# Reshaping a nanobody against a UPF0223 family protein

The surface that the nanobody covered was a hydrophobic patch of helix and loop, with charged side chains around its rim. It belonged to a UPF0223 family protein from Acholeplasmatales.

Target sequence: MKNKNYDIDFELFTVEEVVKIVGFFKLIEDAKTKRIDKDLLIRKYKEYRSIINSIALEKKYDRMLYEKSGVSIYHTIKNLH

Starting nanobody: EVQLVESGGGLVQTGGSLRLSCTASGSTSNLLWMGWYRQVPGTQYELVAGIRRSGRITYEDSVKGRFTISRDNAKNTLYLQMNSLKPEDTGMYYCAGLLRSTFELSWGQGTQVTVSS

Here is the predicted structure of the unmutated complex.
């Protein structure tokens, strides 16, 4: 069975920030198979981006999540209407 | 798997002291960070103090200078020395540990701290 652990740059963030980052990843993963409140997803995305505060890290974590779970943060958010 | 067991809570007068203990068991090498949270009546959970595996310590502003977090690695035990206690410190205190494998918090059962006027 493949290891499904997240790969996060823990030393860059406070513990509370890490918990929020992982919470957002799980919400994106849940959106693959469930209806998720659009307003909640947008709010959590904005929170996530403010924590990460780096386009390079956003790209890194988008690739990481796609490799782990088959979902893209970018596409999930872009497909909201 | 990590289990966290807290002790040391109780009733104390304003200005008094308590020492909380949290003993970790199981896969304790998987802990990146340990800390104390509290839930004060009418509020959400707040981080009180924490210590990273590296030894870096963080305190909430309202407890700085009064509370001291420390760790005994040989006993897998986290301590919170609480001095100069105030009624606003009253609440349920939880030990928490951040797991490297999941980046999720593991929680103890909580221990009540009550500070009387």
């Amino acid at each position: 069975m493949k290891n499904k652990n997240y790969d996060i740059d823990f030393e860059l963030f406070t513990v509370e920030e890490v918990v929020k980052i992982v919470g957002f990843f799980k919400l994106i993963e849940d959106a693959k198979t469930k209806r998720i409140d659009k307003d909640l997803l947008i709010r959590k995305y904005k929170e996530y981006r403010s924590i990460i505060n780096s386009i390079a890290l956003e790209k890194k974590y988008d690739r990481m999540l796609y490799e782990k779970s088959g979902v893209s943060i970018y596409h999930t958010i872009k497909n909201l209407h | 798997e990590v289990q966290l067991v807290e002790s040391g809570g109780g009733l104390v007068q304003t200005g008094g002291s308590l020492r909380l203990s949290c003993t970790a068991s199981g896969s304790t090498s998987n802990l990146l960070w340990m800390g104390w949270y509290r839930q004060v009546p009418g509020t959400q959970y707040e981080l009180v103090a924490g210590i990273r595996r590296s030894g870096r310590i963080t305190y909430e502003d309202s407890v700085k200078g009064r509370f001291t977090i420390s760790r005994d690695n040989a006993k897998n035990t986290l301590y919170l020395q609480m001095n100069s206690l105030k009624p606003e410190d009253t609440g349920m205190y939880y030990c928490a540990g951040l797991l490297r494998s999941t980046f999720e918090l593991s929680w103890g059962q909580g221990t009540q701290v009550t500070v009387s006027s």

Residues were numbered sequentially along each chain, not by an antibody scheme. Nothing here was measured: structures were predicted, and every verdict on binding was inferred from them.

At the start, the binder's L32 and W33, in CDR1, rested on target F10 and V15, respectively. From CDR2, R52 reached target F10, E11 and F13. CDR3 covered the rest, from the loop around target N5 to helical K26. Each mutant was made from, and compared with, the best design so far, called the current lead. All swaps were in the binder.

## 1. L98R and L105I

The first mutant, carrying L98R and L105I in CDR3, ranked far worse. Binder L98 had packed against target F10 and V15, and L105 against V19; afterwards the complex could not be modelled with confidence. Burying arginine's charge on a greasy patch was a plausible cause, but the swaps were not separated.

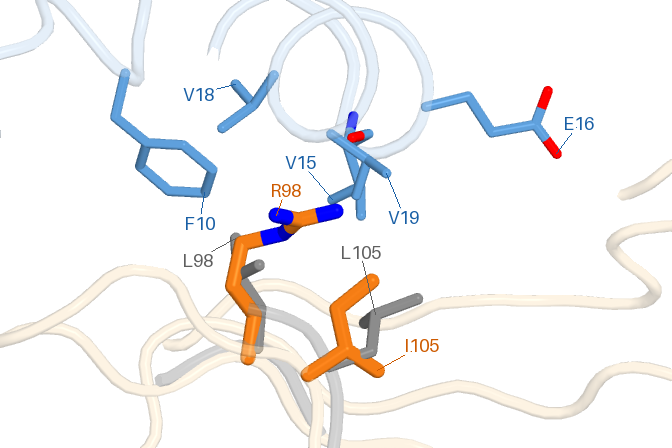
L98R and L105I laid onto the earlier pose near target F10, V15 and V19, with old side chains gray, new ones orange and target residues blue. Throughout, dashed lines are the polar contacts of just the one model drawn; a bond that most other predictions lack is treated as absent in the text.

## 2. F103L

F103L, also in CDR3, left the ranking essentially unchanged. The phenylalanine had spanned target Y6, I8, F10, V18 and V22, whereas leucine reached only I8, V18 and V22. Covering those aliphatic side chains was apparently enough. The starting design remained the current lead.

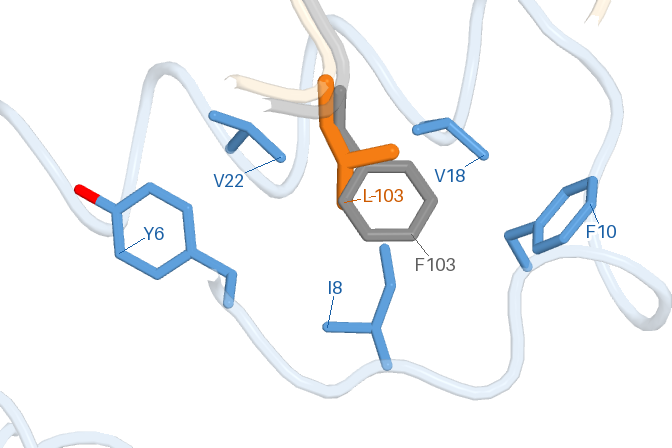
F103L beside target Y6, I8, F10, V18 and V22.

## 3. R52S and T102S

Together, R52S in CDR2 and T102S in CDR3 were predicted to impair binding. Binder R52 had packed on target F10, formed a salt bridge with E11 and hydrogen-bonded to the backbone of F13, while T102 merely grazed Y6 and V22. No reliable pose emerged. Losing the arginine seemed the likelier cause, though this pair could not establish it.

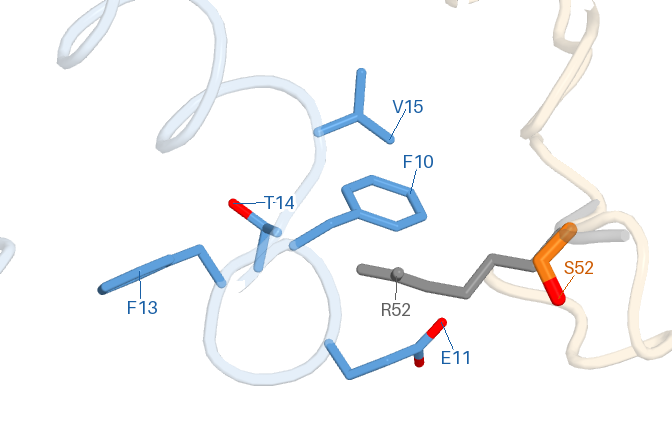
R52S laid onto the earlier pose near target F10, E11 and F13.

## 4. L98M

With L98M in CDR3, the design ranked better. Leucine had touched target F10 and V15; methionine kept F10 and reached V18 instead of V15. Its flexible, unbranched side chain probably fitted the patch more comfortably while staying hydrophobic. This mutant became the current lead.

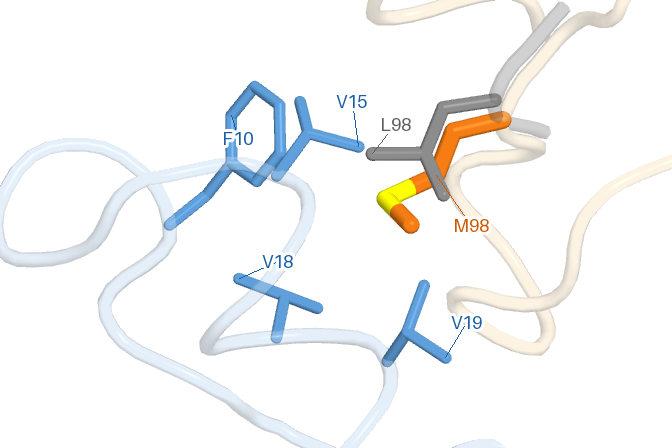
L98M among target F10, V15, V18 and V19.

## 5. S101G

The CDR3 swap S101G was predicted to impair binding severely. In the current lead, the serine only brushed target K4, N5 and Y6, yet the mutant had no dependable placement. Such light contacts did not explain the loss. Glycine frees the backbone, and it may have changed the loop's preferred shape in this sequence.

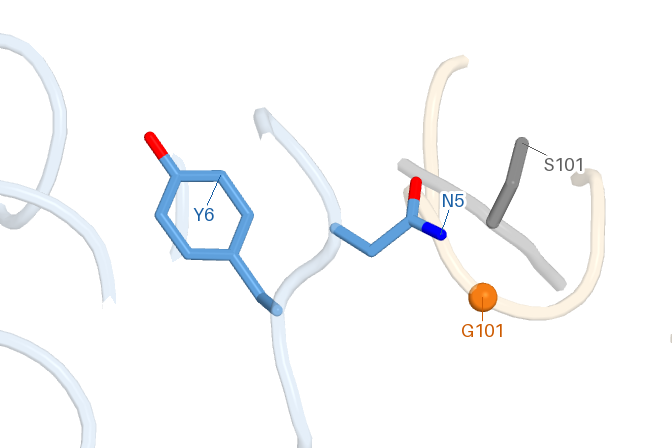
S101G laid onto the earlier pose beside target N5 and Y6.

## 6. R56S

R56S, in CDR2, ranked much worse. The arginine had formed a salt bridge with target E11, and with serine the binder's position became uncertain. A short, neutral side chain may have been a poor substitute for a long, positive one near this acidic edge.

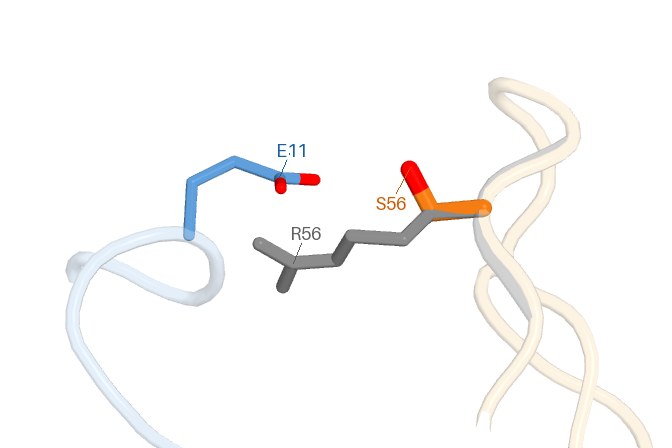
R56S laid onto the earlier pose near target E11.

## 7. M98F

Next came M98F, which ranked far below the current lead. Methionine had packed on target F10 and V18, and the ring added V15 and V19. Elsewhere, binder R52 gained packing on target E11, as did F103 on V22. But packing was lost between binder Y37 and target E16, F103 and F10, and E104 and K26. The rigid ring probably unsettled its neighbours, so touching more residues did not mean fitting better.

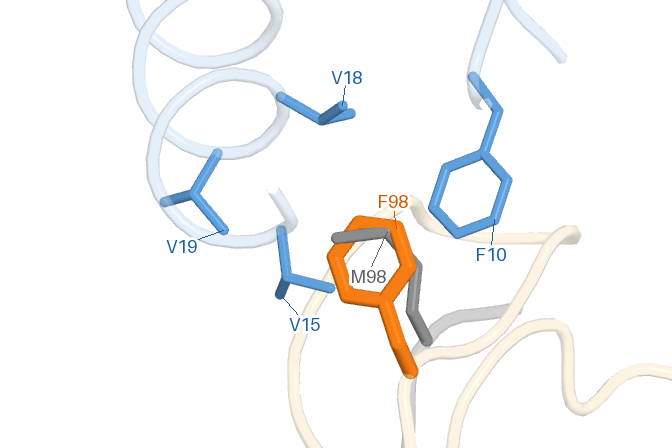
M98F against target F10, V15, V18 and V19.

## 8. F103Y and L105S

Combining F103Y and L105S in CDR3 was predicted to impair binding greatly. Binder F103 had lain against target Y6, I8, F10 and V18, and L105 against V19. The mutant gave no trustworthy pose. Both swaps put a hydroxyl where the contacts had been nonpolar, and serine also shortened the side chain, so either could have been responsible.

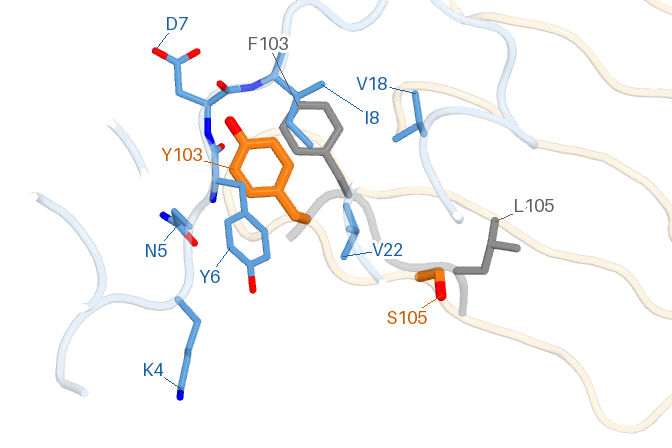
F103Y and L105S laid onto the earlier pose, with target residues including Y6, I8, V18 and V22.

## 9. R52L

On its own, R52L ranked far worse. In the current lead, this CDR2 arginine hydrogen-bonded to the backbone of target F10 and F13, packed on F10 and paired with E11. With leucine, no convincing complex formed in the model. Leucine could offer packing but neither charge nor side-chain hydrogen bonds, suggesting that the polar tip mattered.

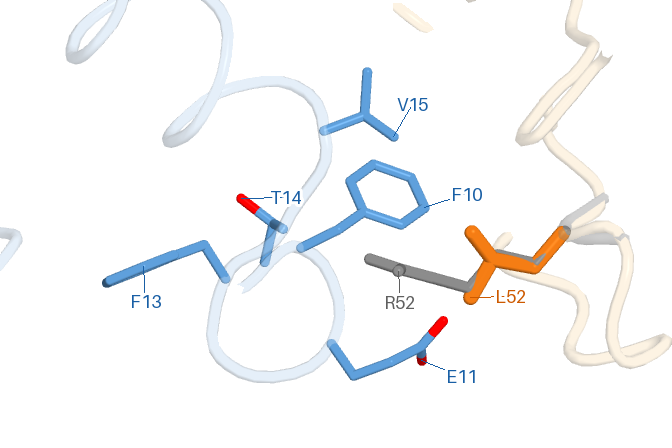
R52L laid onto the earlier pose near target F10, E11 and F13.

## 10. R52S

R52S, this time alone, was predicted to impair binding sharply, and again the pose was unresolved. Serine can hydrogen-bond, but it is uncharged and was probably too short to reach target E11 or the backbone of F10 and F13. Polarity alone did not appear sufficient.

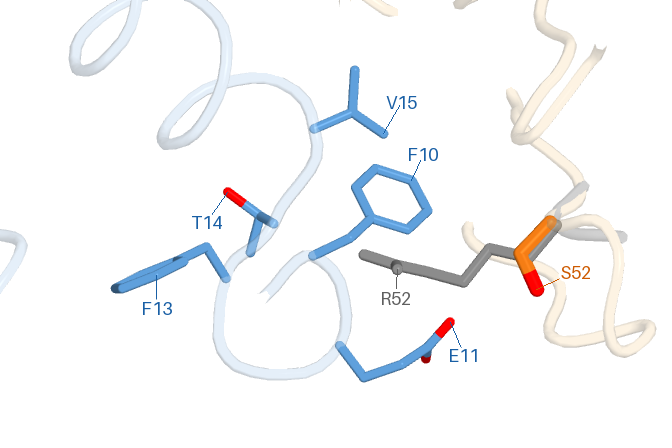
R52S laid onto the earlier pose facing target F10, E11, F13 and V15.

## 11. L32E

In CDR1, L32E ranked much worse. The leucine had rested on target F10, and the glutamate mutant could not be placed reliably. A carboxylate is costly to shield from water, and it probably suited neither that aromatic ring nor the acidic E11 next door.

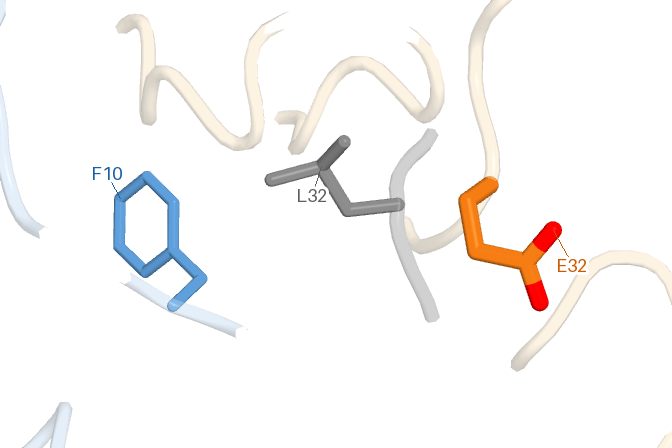
L32E beside target F10.

## 12. R52M and F103S

The mutant pairing R52M with F103S ranked far worse, and it settled into a different pose. Binder M52 packed on target V15, having lost arginine's contacts with F10, E11 and F13. S103 touched target F10 and made a backbone-to-backbone hydrogen bond with I8, in place of the ring's broad packing. Removing two anchors at once probably let the binder shift, though their shares could not be told apart.

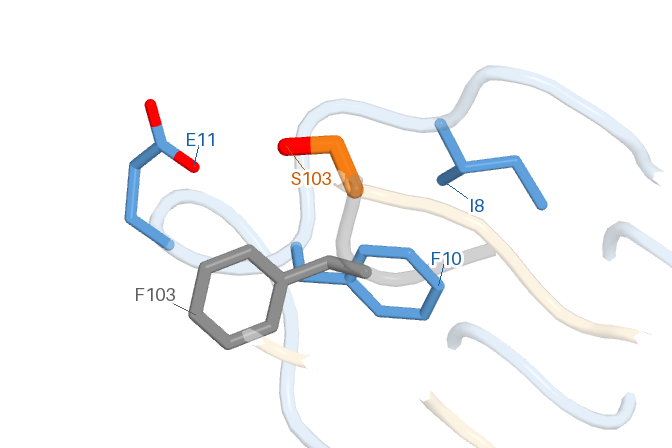
F103S near target I8, F10 and E11, with the old binder laid onto the new pose.

## 13. R56K

R56K ranked about level with the current lead and was not carried forward. Arginine's salt bridge with target E11 disappeared, and lysine made no lasting contact. That particular bridge therefore seemed dispensable. Since serine had fared so poorly here, a positive charge in the neighbourhood may have been what counted.

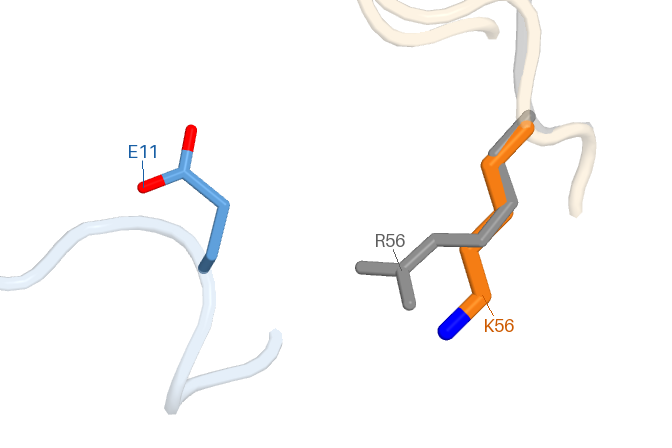
R56K near target E11.

## 14. R52K and L105R

Introducing R52K and L105R together was predicted to improve binding. Binder K52 preserved arginine's hydrogen bonds to the backbone of target F10 and F13, its packing on F10 and its salt bridge with E11. R105 still packed on target V19, as leucine had, and added a salt bridge with E16.

Elsewhere, binder W33 gained packing on target F10, S54 a hydrogen bond to E11, and F103 packing on V22, while E104 stopped packing on K26. Arginine's hydrocarbon stem and charged tip plausibly suited a valine beside a glutamate, but neither swap could take sole credit. Both entered the current lead.

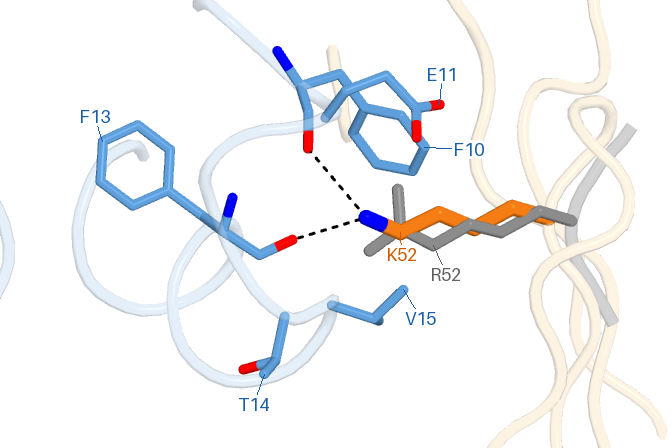
R52K beside target F10, E11 and F13.

## 15. T102V and R105N

T102V with R105N, both in CDR3, ranked far worse. Binder T102 had only skimmed target Y6 and V22, whereas R105 had engaged E16 and V19. The new pose was too uncertain to read. Short, neutral asparagine seemed the stronger suspect, although valine might also have disturbed the loop.

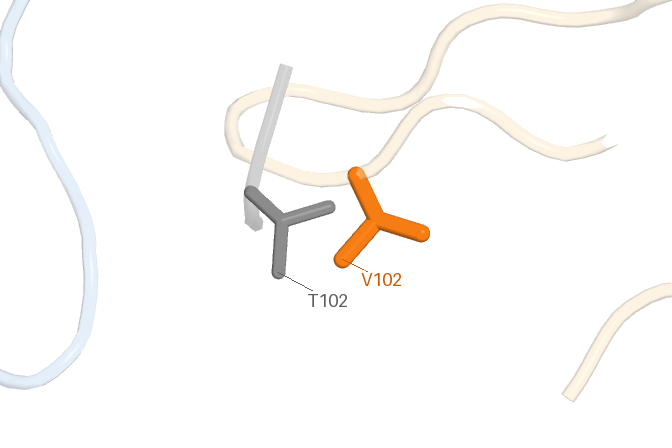
T102V laid onto the earlier pose, with no target residue close enough to be drawn.

## 16. S54L and E104F

The swaps S54L in CDR2 and E104F in CDR3 were predicted to impair binding heavily. Binder S54 had hydrogen-bonded to target E11, and E104 had formed a salt bridge with K26. No credible pose remained. Both swaps set hydrophobic side chains against charged rim residues, a likely mismatch, but neither was tested alone.

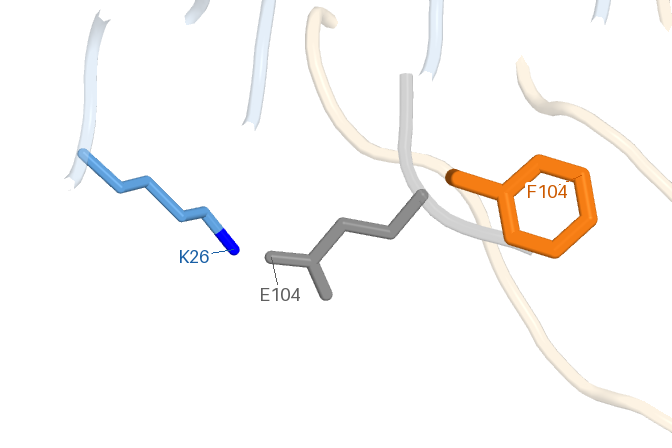
E104F laid onto the earlier pose near target K26.

## 17. T58N and S101G

With T58N in CDR2 and S101G in CDR3, the mutant ranked better and became the current lead. Neither threonine nor asparagine at position 58 held a stable contact with the target. Binder S101 had only brushed target K4, N5 and Y6, but G101 made a backbone-to-backbone hydrogen bond with Y6.

Glycine's freedom may have allowed that approach. Yet S101G had ranked far worse in mutant 5, which lacked K52, R105 and N58. Its effect seemed to depend on the surrounding sequence, and the gain could not be assigned to either swap.

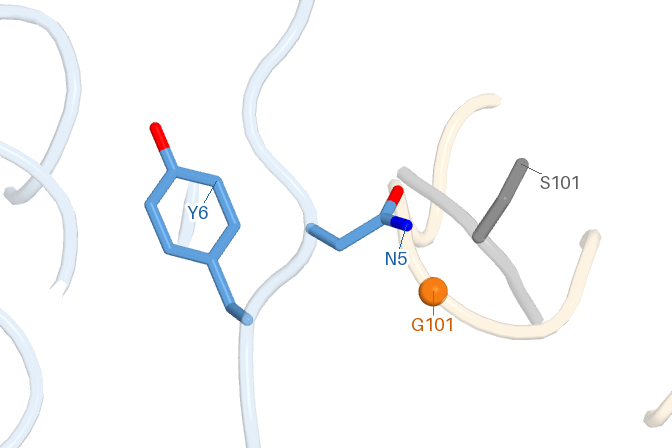
S101G beside target N5 and Y6.

## 18. R105S

R105S ranked much worse than the current lead. Arginine had paired with target E16 and packed on V19; serine left the binder without a well-defined pose. Because leucine had supported a pose without that salt bridge, the loss probably reflected missing bulk over V19 as well as missing charge.

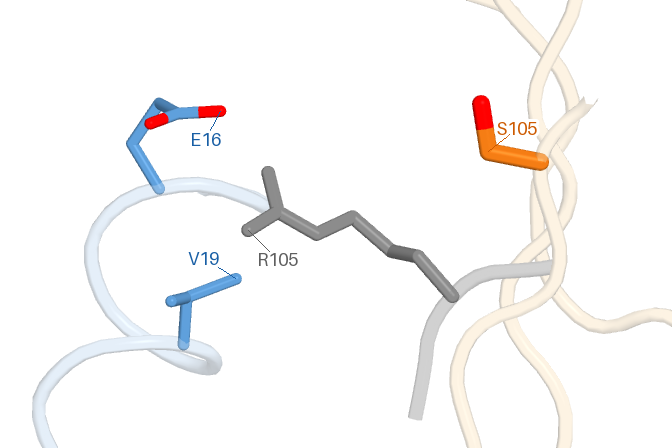
R105S laid onto the earlier pose near target E16 and V19.

## What the predictions favored

The best design was mutant 17, carrying R52K, T58N, L98M, S101G and L105R. It ranked far better than the start, and its interface was predicted with confidence.

Final nanobody: EVQLVESGGGLVQTGGSLRLSCTASGSTSNLLWMGWYRQVPGTQYELVAGIKRSGRINYEDSVKGRFTISRDNAKNTLYLQMNSLKPEDTGMYYCAGMLRGTFERSWGQGTQVTVSS

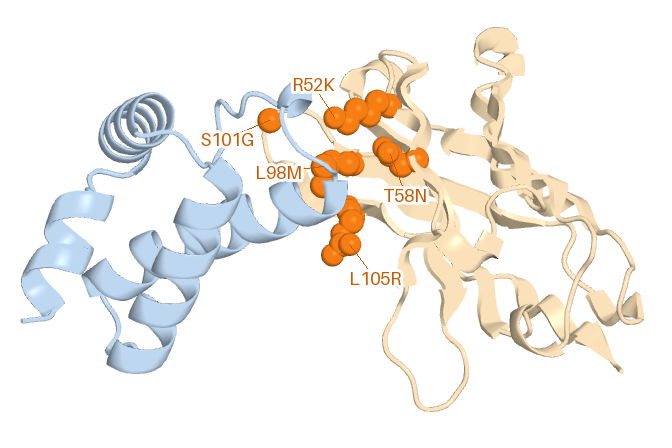
The whole final complex, with the target pale blue, the binder pale orange and side chains that differ from the start as orange spheres.

At the centre, the predictions favored hydrophobic cover for target F10, V15, V18 and V22, supplied by binder L32, W33, M98 and F103. Position 98 did best with flexible methionine, while 103 tolerated leucine as well as phenylalanine.

Around the rim, they favored long, positive side chains: lysine or arginine at binder 52 for the backbone of target F10 and F13, either one at 56 near E11, and arginine at 105 across E16 and V19. In the final model, K52 no longer showed its salt bridge, but binder S54 hydrogen-bonded to target E11. Framework Y37 and L47 met target E16, and binder E104 paired with target K26. Binder T102 and E104 also reached target N3, while G101 bonded to the backbone of Y6, though glycine was favored only alongside the other swaps.

The changes to avoid, by these predictions, were a negative charge at binder 32, an aromatic ring at 98, neutral side chains at 52, and serine at 56 or 105.